A binder to this site on the DUF6968 domain-containing protein from Hyphomicrobiales faced a mixed surface. Hydrophobic side chains lay among charged and polar ones, and covering the former risked stripping water from the latter. All structures and binding outcomes described here were computed, and none was measured.

Target sequence: MLIATRLITLIQNSNKIQVEVRLFAPIKEEADWICWYEIDWPSARRSSFAAGLDSMQAIYLAQQKIGIDIYMSNHHAKGSIYWQTPNSGYGFPVPKNGRVFLVGEDKIFDG

Starting nanobody sequence: QVQLQESGGGLVQAGGSLRLSCAASGNIFGLLILGWYRQAPGKEREFVAAIAYDENTKYADSVKGRFTISRDNAKNTVYLQMNSLKPEDTAVYYCASIDDRYWGQGTQVTVSS

Predicted starting complex, target first:
């Protein structure tokens, strides 16, 4: 079940493409809660998940993983993707280890 | 549970090379983004390099062109090839997941002048 979305803009060959980021309701698996997410890149949909001790942690960790996924992407490296304005960050939390990657408003937001 | 174990540290002369390994054991539910961090005596821990499951990489400016991170997903292992080592690279090197949940014990790298 889809619970949240964000649209980010990809500039490709001077065209603006909307990339949908999707967060799904956490599901209890054997020992863990699993929270799936998708990033609908034009070339291929990115699908992955985070696991948490409860549903709240799974959601939190999934959002952190989305943030890192975007920052590690080639689209971010090329400077061709943005949320609201170029170089303003994407508004996702990142874990402490990933804060070195942050730009713009993401550097200020403590998450 | 995931455990990370570093190996490959040691003493090396300036200009030399070392290859660090980080083996991940246990059950991994998703794709980990693994990285290397280092801490010299009296300094804060700093980022060195990271690699995503799809092999996209990032490096600290201080190591670009000298260090190469790679991964072997079949062996759940990440490598850091360190070339042209300098005394400034002396530190304890830690393998860690970027989500901050998993850390290794560290391996000492000492570069003599």
């Amino acid at each position: 079940m889809l619970i949240a979305t964000r649209l980010i803009t990809l500039i490709q060959n001077s065209n603006k493409i909307q990339v949908e980021v999707r967060l799904f309701a956490p599901i209890k698996e054997e020992a863990d809660w699993i929270c799936w997410y998708e990033i609908d890149w034009p070339s291929a949909r990115r699908s992955s998940f985070a696991a948490g001790l409860d549903s709240m942690q799974a959601i939190y960790l999934a959002q952190q993983k989305i943030g890192i996924d975007i920052y590690m992407s080639n689209h971010h490296a090329k400077g061709s993707i943005y949320w609201q304005t170029p170089n303003s960050g994407y508004g996702f939390p990142v874990p402490k280890n990933g804060r070195v990657f942050l730009v713009g408003e993401d550097k200020i937001f403590d998450g | 549970q995931v455990q990370l174990q570093e190996s490959g540290g040691g003493l090396v002369q300036a200009g030399g090379s070392l290859r660090l390994s980080c083996a991940a054991s246990g059950n991994i539910f998703g794709l980990l983004i693994l990285g290397w961090y280092r801490q010299a005596p009296g300094k804060e821990r700093e980022f060195v390099a990271a690699i995503a499951y799809d092999e996209n990489t990032k490096y600290a400016d201080s190591v670009k062109g000298r260090f190469t991170i790679s991964r072997d997903n079949a062996k759940n292992t990440v490598y850091l090839q360190m070339n042209s080592l300098k005394p400034e690279d002396t530190a304890v090197y830690y393998c860690a997941s970027i989500d901050d949940r998993y850390w290794g014990q560290g391996t000492q790298v000492t570069v003599s002048s």

Numbering ran sequentially along each chain, without an antibody scheme. In the starting model, the binder's I33, A50, A52 and K58 surrounded target M72, while its framework residue F47 lay against target V100 and F101. Target N97 was held by binder Y37, S97, I98, D100 and W103. Each candidate made one replacement in the best design so far.

## Candidate 1: F29Y

With F29Y in CDR1, binding was predicted to stay about the same. Neither ring had a steady contact with the target, so the added hydroxyl had no evident partner. Binder N56 gained a hydrogen bond to the backbone of target S73, but the starting design was retained.

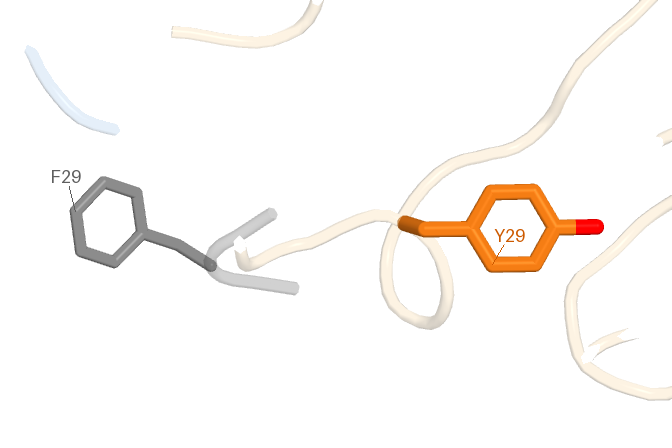
F29Y, with the old binder laid onto the new pose, the old side chain gray and the new one orange; target residues, blue in close-ups, were too distant to draw. Each close-up shows one of several predicted models, with close polar atoms joined by dashes; some don't hold up in repeat predictions, and the text doesn't count them.

## Candidate 2: I98Y

The computed effect of I98Y in CDR3 on binding was unfavorable. The isoleucine had rested against target I68 and N97, whereas the tyrosine variant could not be placed reliably. A long, rigid ring may have been too large for that space, and I98 was kept.

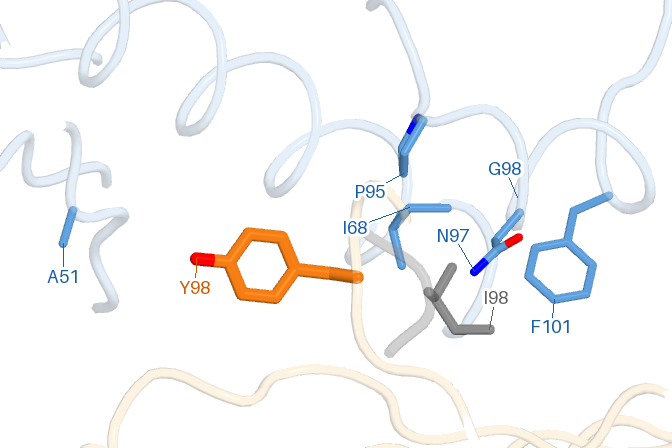
I98Y laid onto the earlier design's pose, with target I68, P95, N97 and F101.

## Candidate 3: A52I

Applied to the best design so far, A52I in CDR2 was predicted to disfavor binding. The alanine methyl had touched target M72, and with isoleucine no dependable pose emerged. Crowding beside the methionine was a plausible cause, and the replacement was dropped.

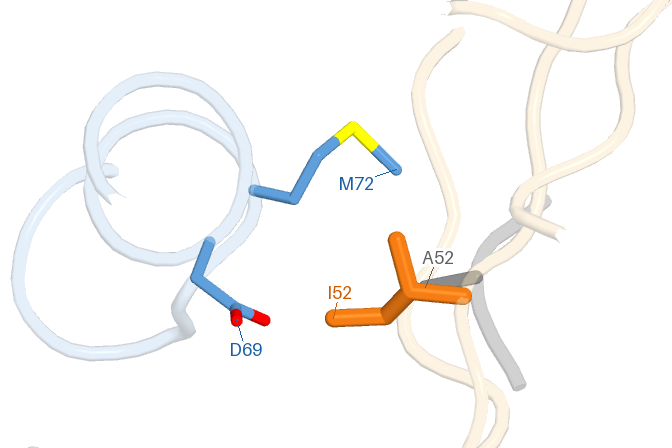
A52I with target D69 and M72.

## Candidate 4: F29Q

F29Q left predicted binding essentially unchanged. Unlike the phenylalanine, the glutamine reached target F49, and binder I98 picked up a contact with target F101. These additions apparently counted for little, so the starting design stood.

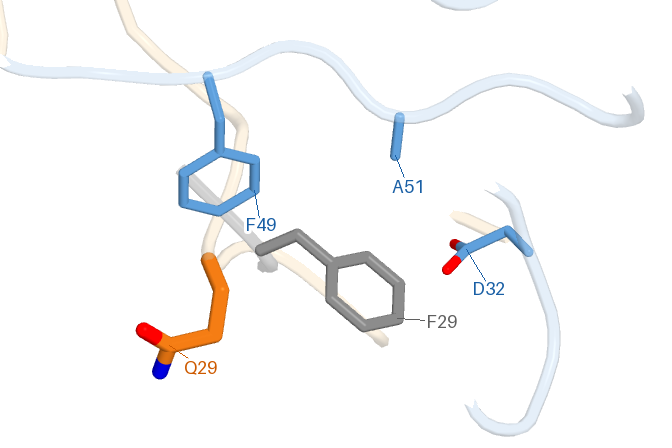
F29Q with target D32, F49 and A51.

## Candidate 5: S97T

With S97T in CDR3, binding was expected to be much as before. Both residues hydrogen-bonded to target N97 through their backbone, which probably explained the tolerance of an extra methyl. Elsewhere, binder N56 gained a hydrogen bond to the backbone of target S73 and binder I98 met target F101, while binder R101 lost its bond to the backbone of target A51. Serine stayed.

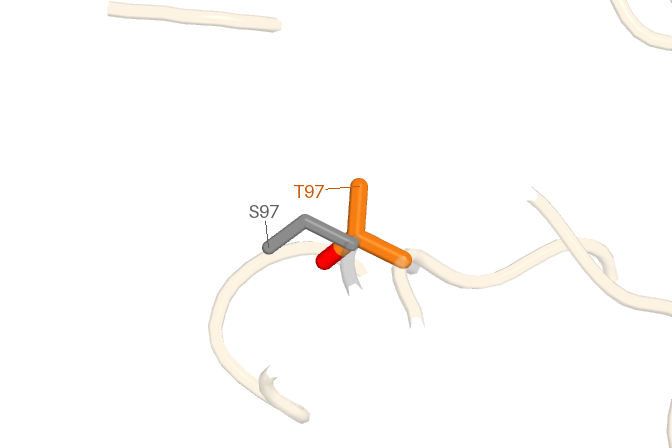
S97T, with no target residue near enough to draw.

## Candidate 6: L32E

The predicted effect of L32E in CDR1 on binding was strongly favorable. Leucine had made no stable contact, but glutamate formed a salt bridge with target K65. The gain likely came from turning an idle hydrophobic side chain into a partner for a positive charge. L32E was carried forward.

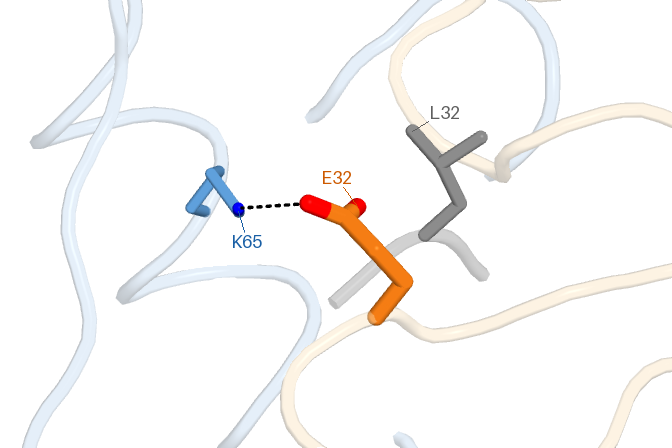
L32E with target K65.

## Candidate 7: D99F

Applied to the design carrying L32E, D99F in CDR3 disfavored modelled binding. Aspartate had only grazed target K65 and P95, while phenylalanine lay against both and against I68. Binder D100 gained a backbone hydrogen bond to target N97, but binder K58 lost contact with target M72. Removing a negative charge near K65 may have cost more than the ring returned, and D99 was kept.

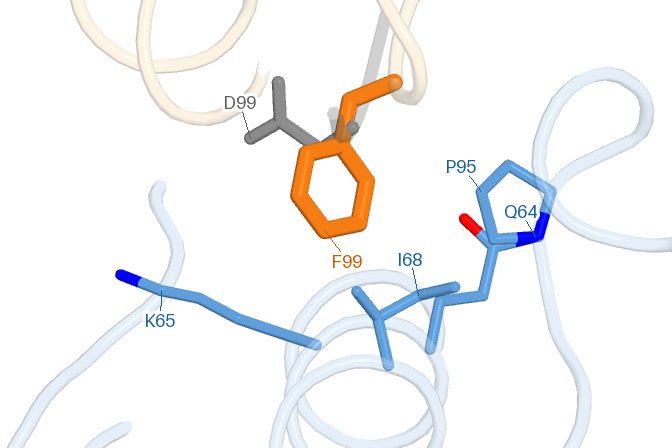
D99F with target Q64, K65, I68 and P95.

## Candidate 8: A52V

A52V was predicted to weaken binding greatly. Valine touched target M72 just as alanine had, and binder D99 settled against target P95, so the contacts did not explain the loss. As with isoleucine, a branched side chain may have been too bulky here. Alanine remained.

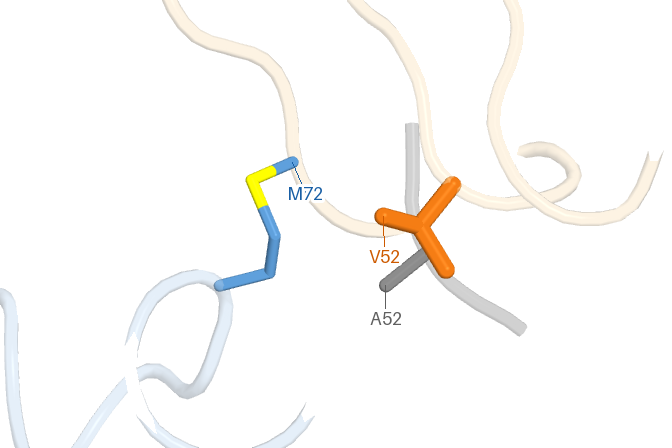
A52V with target M72.

## Candidate 9: I98R

With I98R, binding was expected to be severely compromised. Isoleucine had fitted against target I68 and N97, but the arginine variant had no trustworthy pose to inspect. Together with the tyrosine result, this suggested a space suited to a compact, nonpolar side chain. The replacement was discarded.

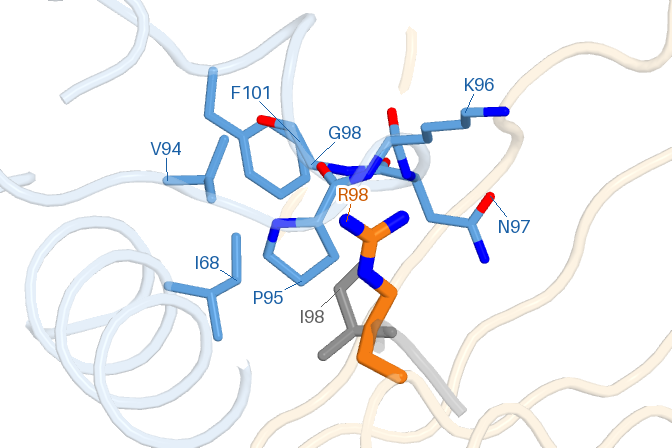
I98R laid onto the earlier design's pose, with target I68, P95, K96, N97 and F101.

## Candidate 10: A50R

The computed effect of A50R in CDR2 on binding was strongly unfavorable. Alanine had sat against target M72, and the variant's position on the target was uncertain. There was probably little room for a long, charged side chain at this hydrophobic contact, so A50 stayed.

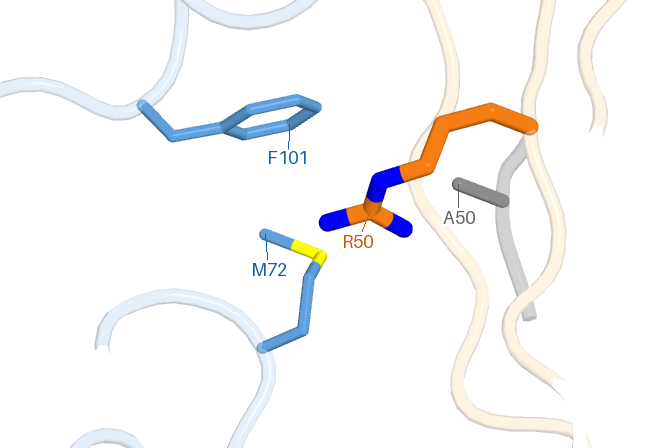
A50R with target M72 and F101.

## Candidate 11: R101E

Applied to the best design so far, R101E in CDR3 was predicted to favor binding. Arginine had hydrogen-bonded to the backbone of target A51, whereas glutamate lay against target K96. Target K65 gained a salt bridge with binder D99 and a hydrogen bond with the backbone of binder G30, and binder I98 reached target F101.

The charge reversal plausibly suited the two target lysines, although E101 formed no salt bridge itself and some of the benefit may have been indirect. R101E was carried forward alongside L32E.

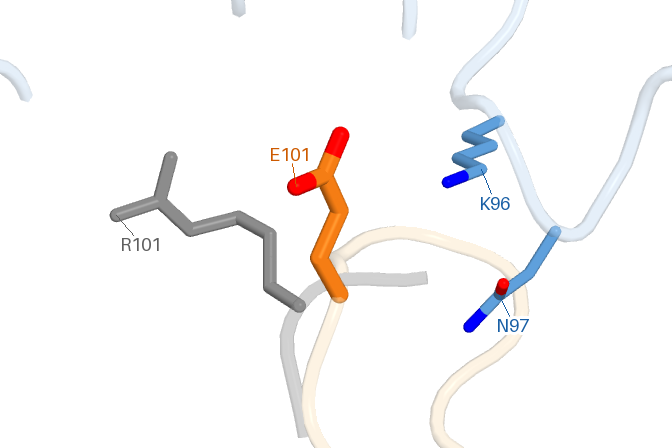
R101E, with the old binder laid onto the new pose, beside target K96 and N97.

## Candidate 12: E32Y

E32Y weakened predicted binding. By this stage the glutamate formed salt bridges with target R46 and K65 and a hydrogen bond with S48, while tyrosine merely rested against target R46 and D69. The salt bridge from binder D99 to target K65 passed to binder D100, and the backbone hydrogen bonds of binder G30 and D100 disappeared. The neutral ring apparently could not replace the carboxylate in this network, and E32 was kept.

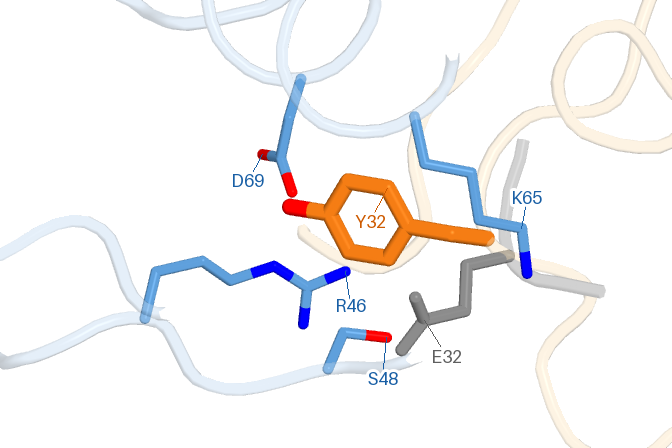
E32Y with target R46, S48, K65 and D69.

## Candidate 13: N56G

With N56G in CDR2, binding was expected to suffer. Asparagine had only brushed target M72, S73 and N74, and glycine kept just a faint touch on M72. Binder I98 also lost contact with target N97. Such light contacts hardly explained the result, though glycine may have loosened the loop. N56 remained.

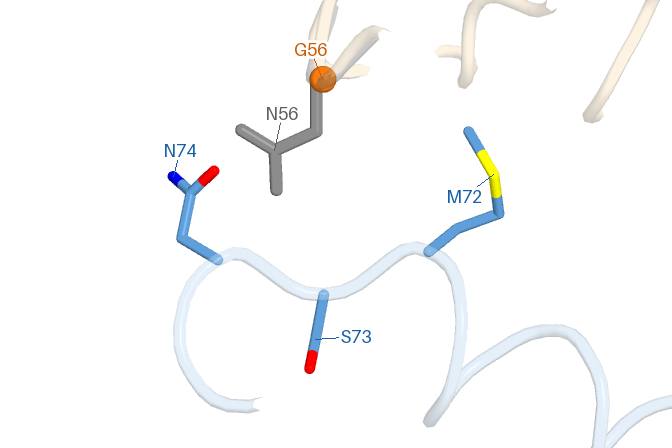
N56G with target M72, S73 and N74.

## Candidate 14: I33F

The modelled effect of I33F in CDR1 on binding was strongly favorable. Phenylalanine kept the isoleucine's contacts with target I68 and M72 and extended to K65 and D69. The broad ring probably covered more of this helix face, joining the hydrophobic patch to the charged region beside binder E32. I33F was carried forward with the two earlier replacements.

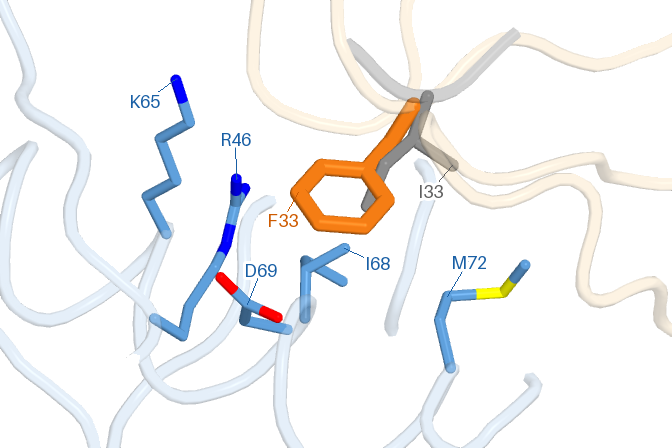
I33F with target R46, K65, I68, D69 and M72.

## Candidate 15: A52M

Applied to the best design so far, A52M disfavored predicted binding. Methionine preserved the contact with target M72, and binder N56 gained a hydrogen bond to target N74, so no lost contact accounted for the decline. Since an unbranched side chain also fared worse than alanine, added bulk seemed a likelier cause than branching alone. The replacement was not kept.

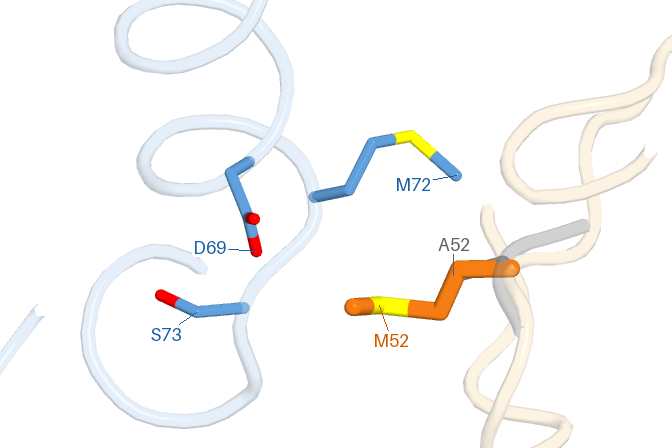
A52M with target D69, M72 and S73.

## Candidate 16: E32L

E32L, a return to the starting residue, was predicted to weaken binding greatly. Leucine still touched target K65 but could not make the salt bridges to R46 and K65 or the hydrogen bond to S48. Binder F33, A52 and Y53 lost their contacts with target K65, M72 and R46, respectively, although binder F29 gained one with target F49. The glutamate thus appeared to help seat the surrounding loops, and it was retained.

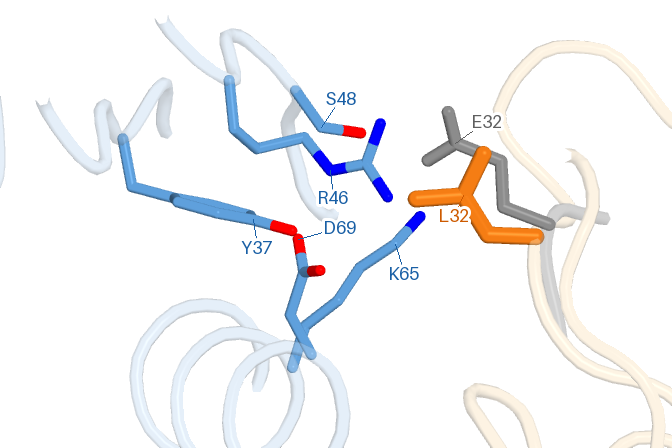
E32L with target Y37, R46, S48, K65 and D69.

## What the predictions favored

The best design overall was L32E+I33F+R101E. Its predicted binding was far better than that of the starting design, and its interface was modelled with confidence.

Final sequence: QVQLQESGGGLVQAGGSLRLSCAASGNIFGLEFLGWYRQAPGKEREFVAAIAYDENTKYADSVKGRFTISRDNAKNTVYLQMNSLKPEDTAVYYCASIDDEYWGQGTQVTVSS

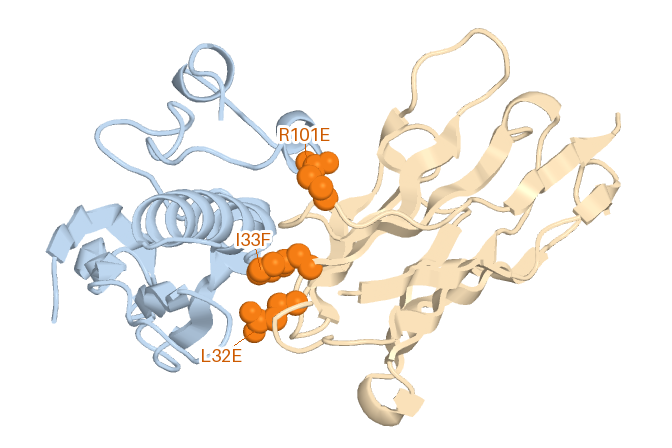
The whole final complex, with the target pale blue, the binder pale orange and the side chains that differed from the start as orange spheres.

The predictions favored acidic side chains facing the target's basic residues: binder E32 with target R46, K65 and nearby S48, binder D99 with target K65, and binder E101 beside target K96. On the hydrophobic patch they favored phenylalanine at binder position 33 across target I68 and M72, small alanines at positions 50 and 52 against M72, and isoleucine at position 98 against target I68, N97 and F101. Binder Y37, F47, K58, D100 and W103 also supported the interface but were never varied, while positions 29 and 97 tolerated the replacements tried.

The changes to avoid in the binder, by these predictions, were larger side chains at 50 and 52, tyrosine or arginine at 98, glycine at 56, and hydrophobic or aromatic residues in place of the acids at 32 and 99.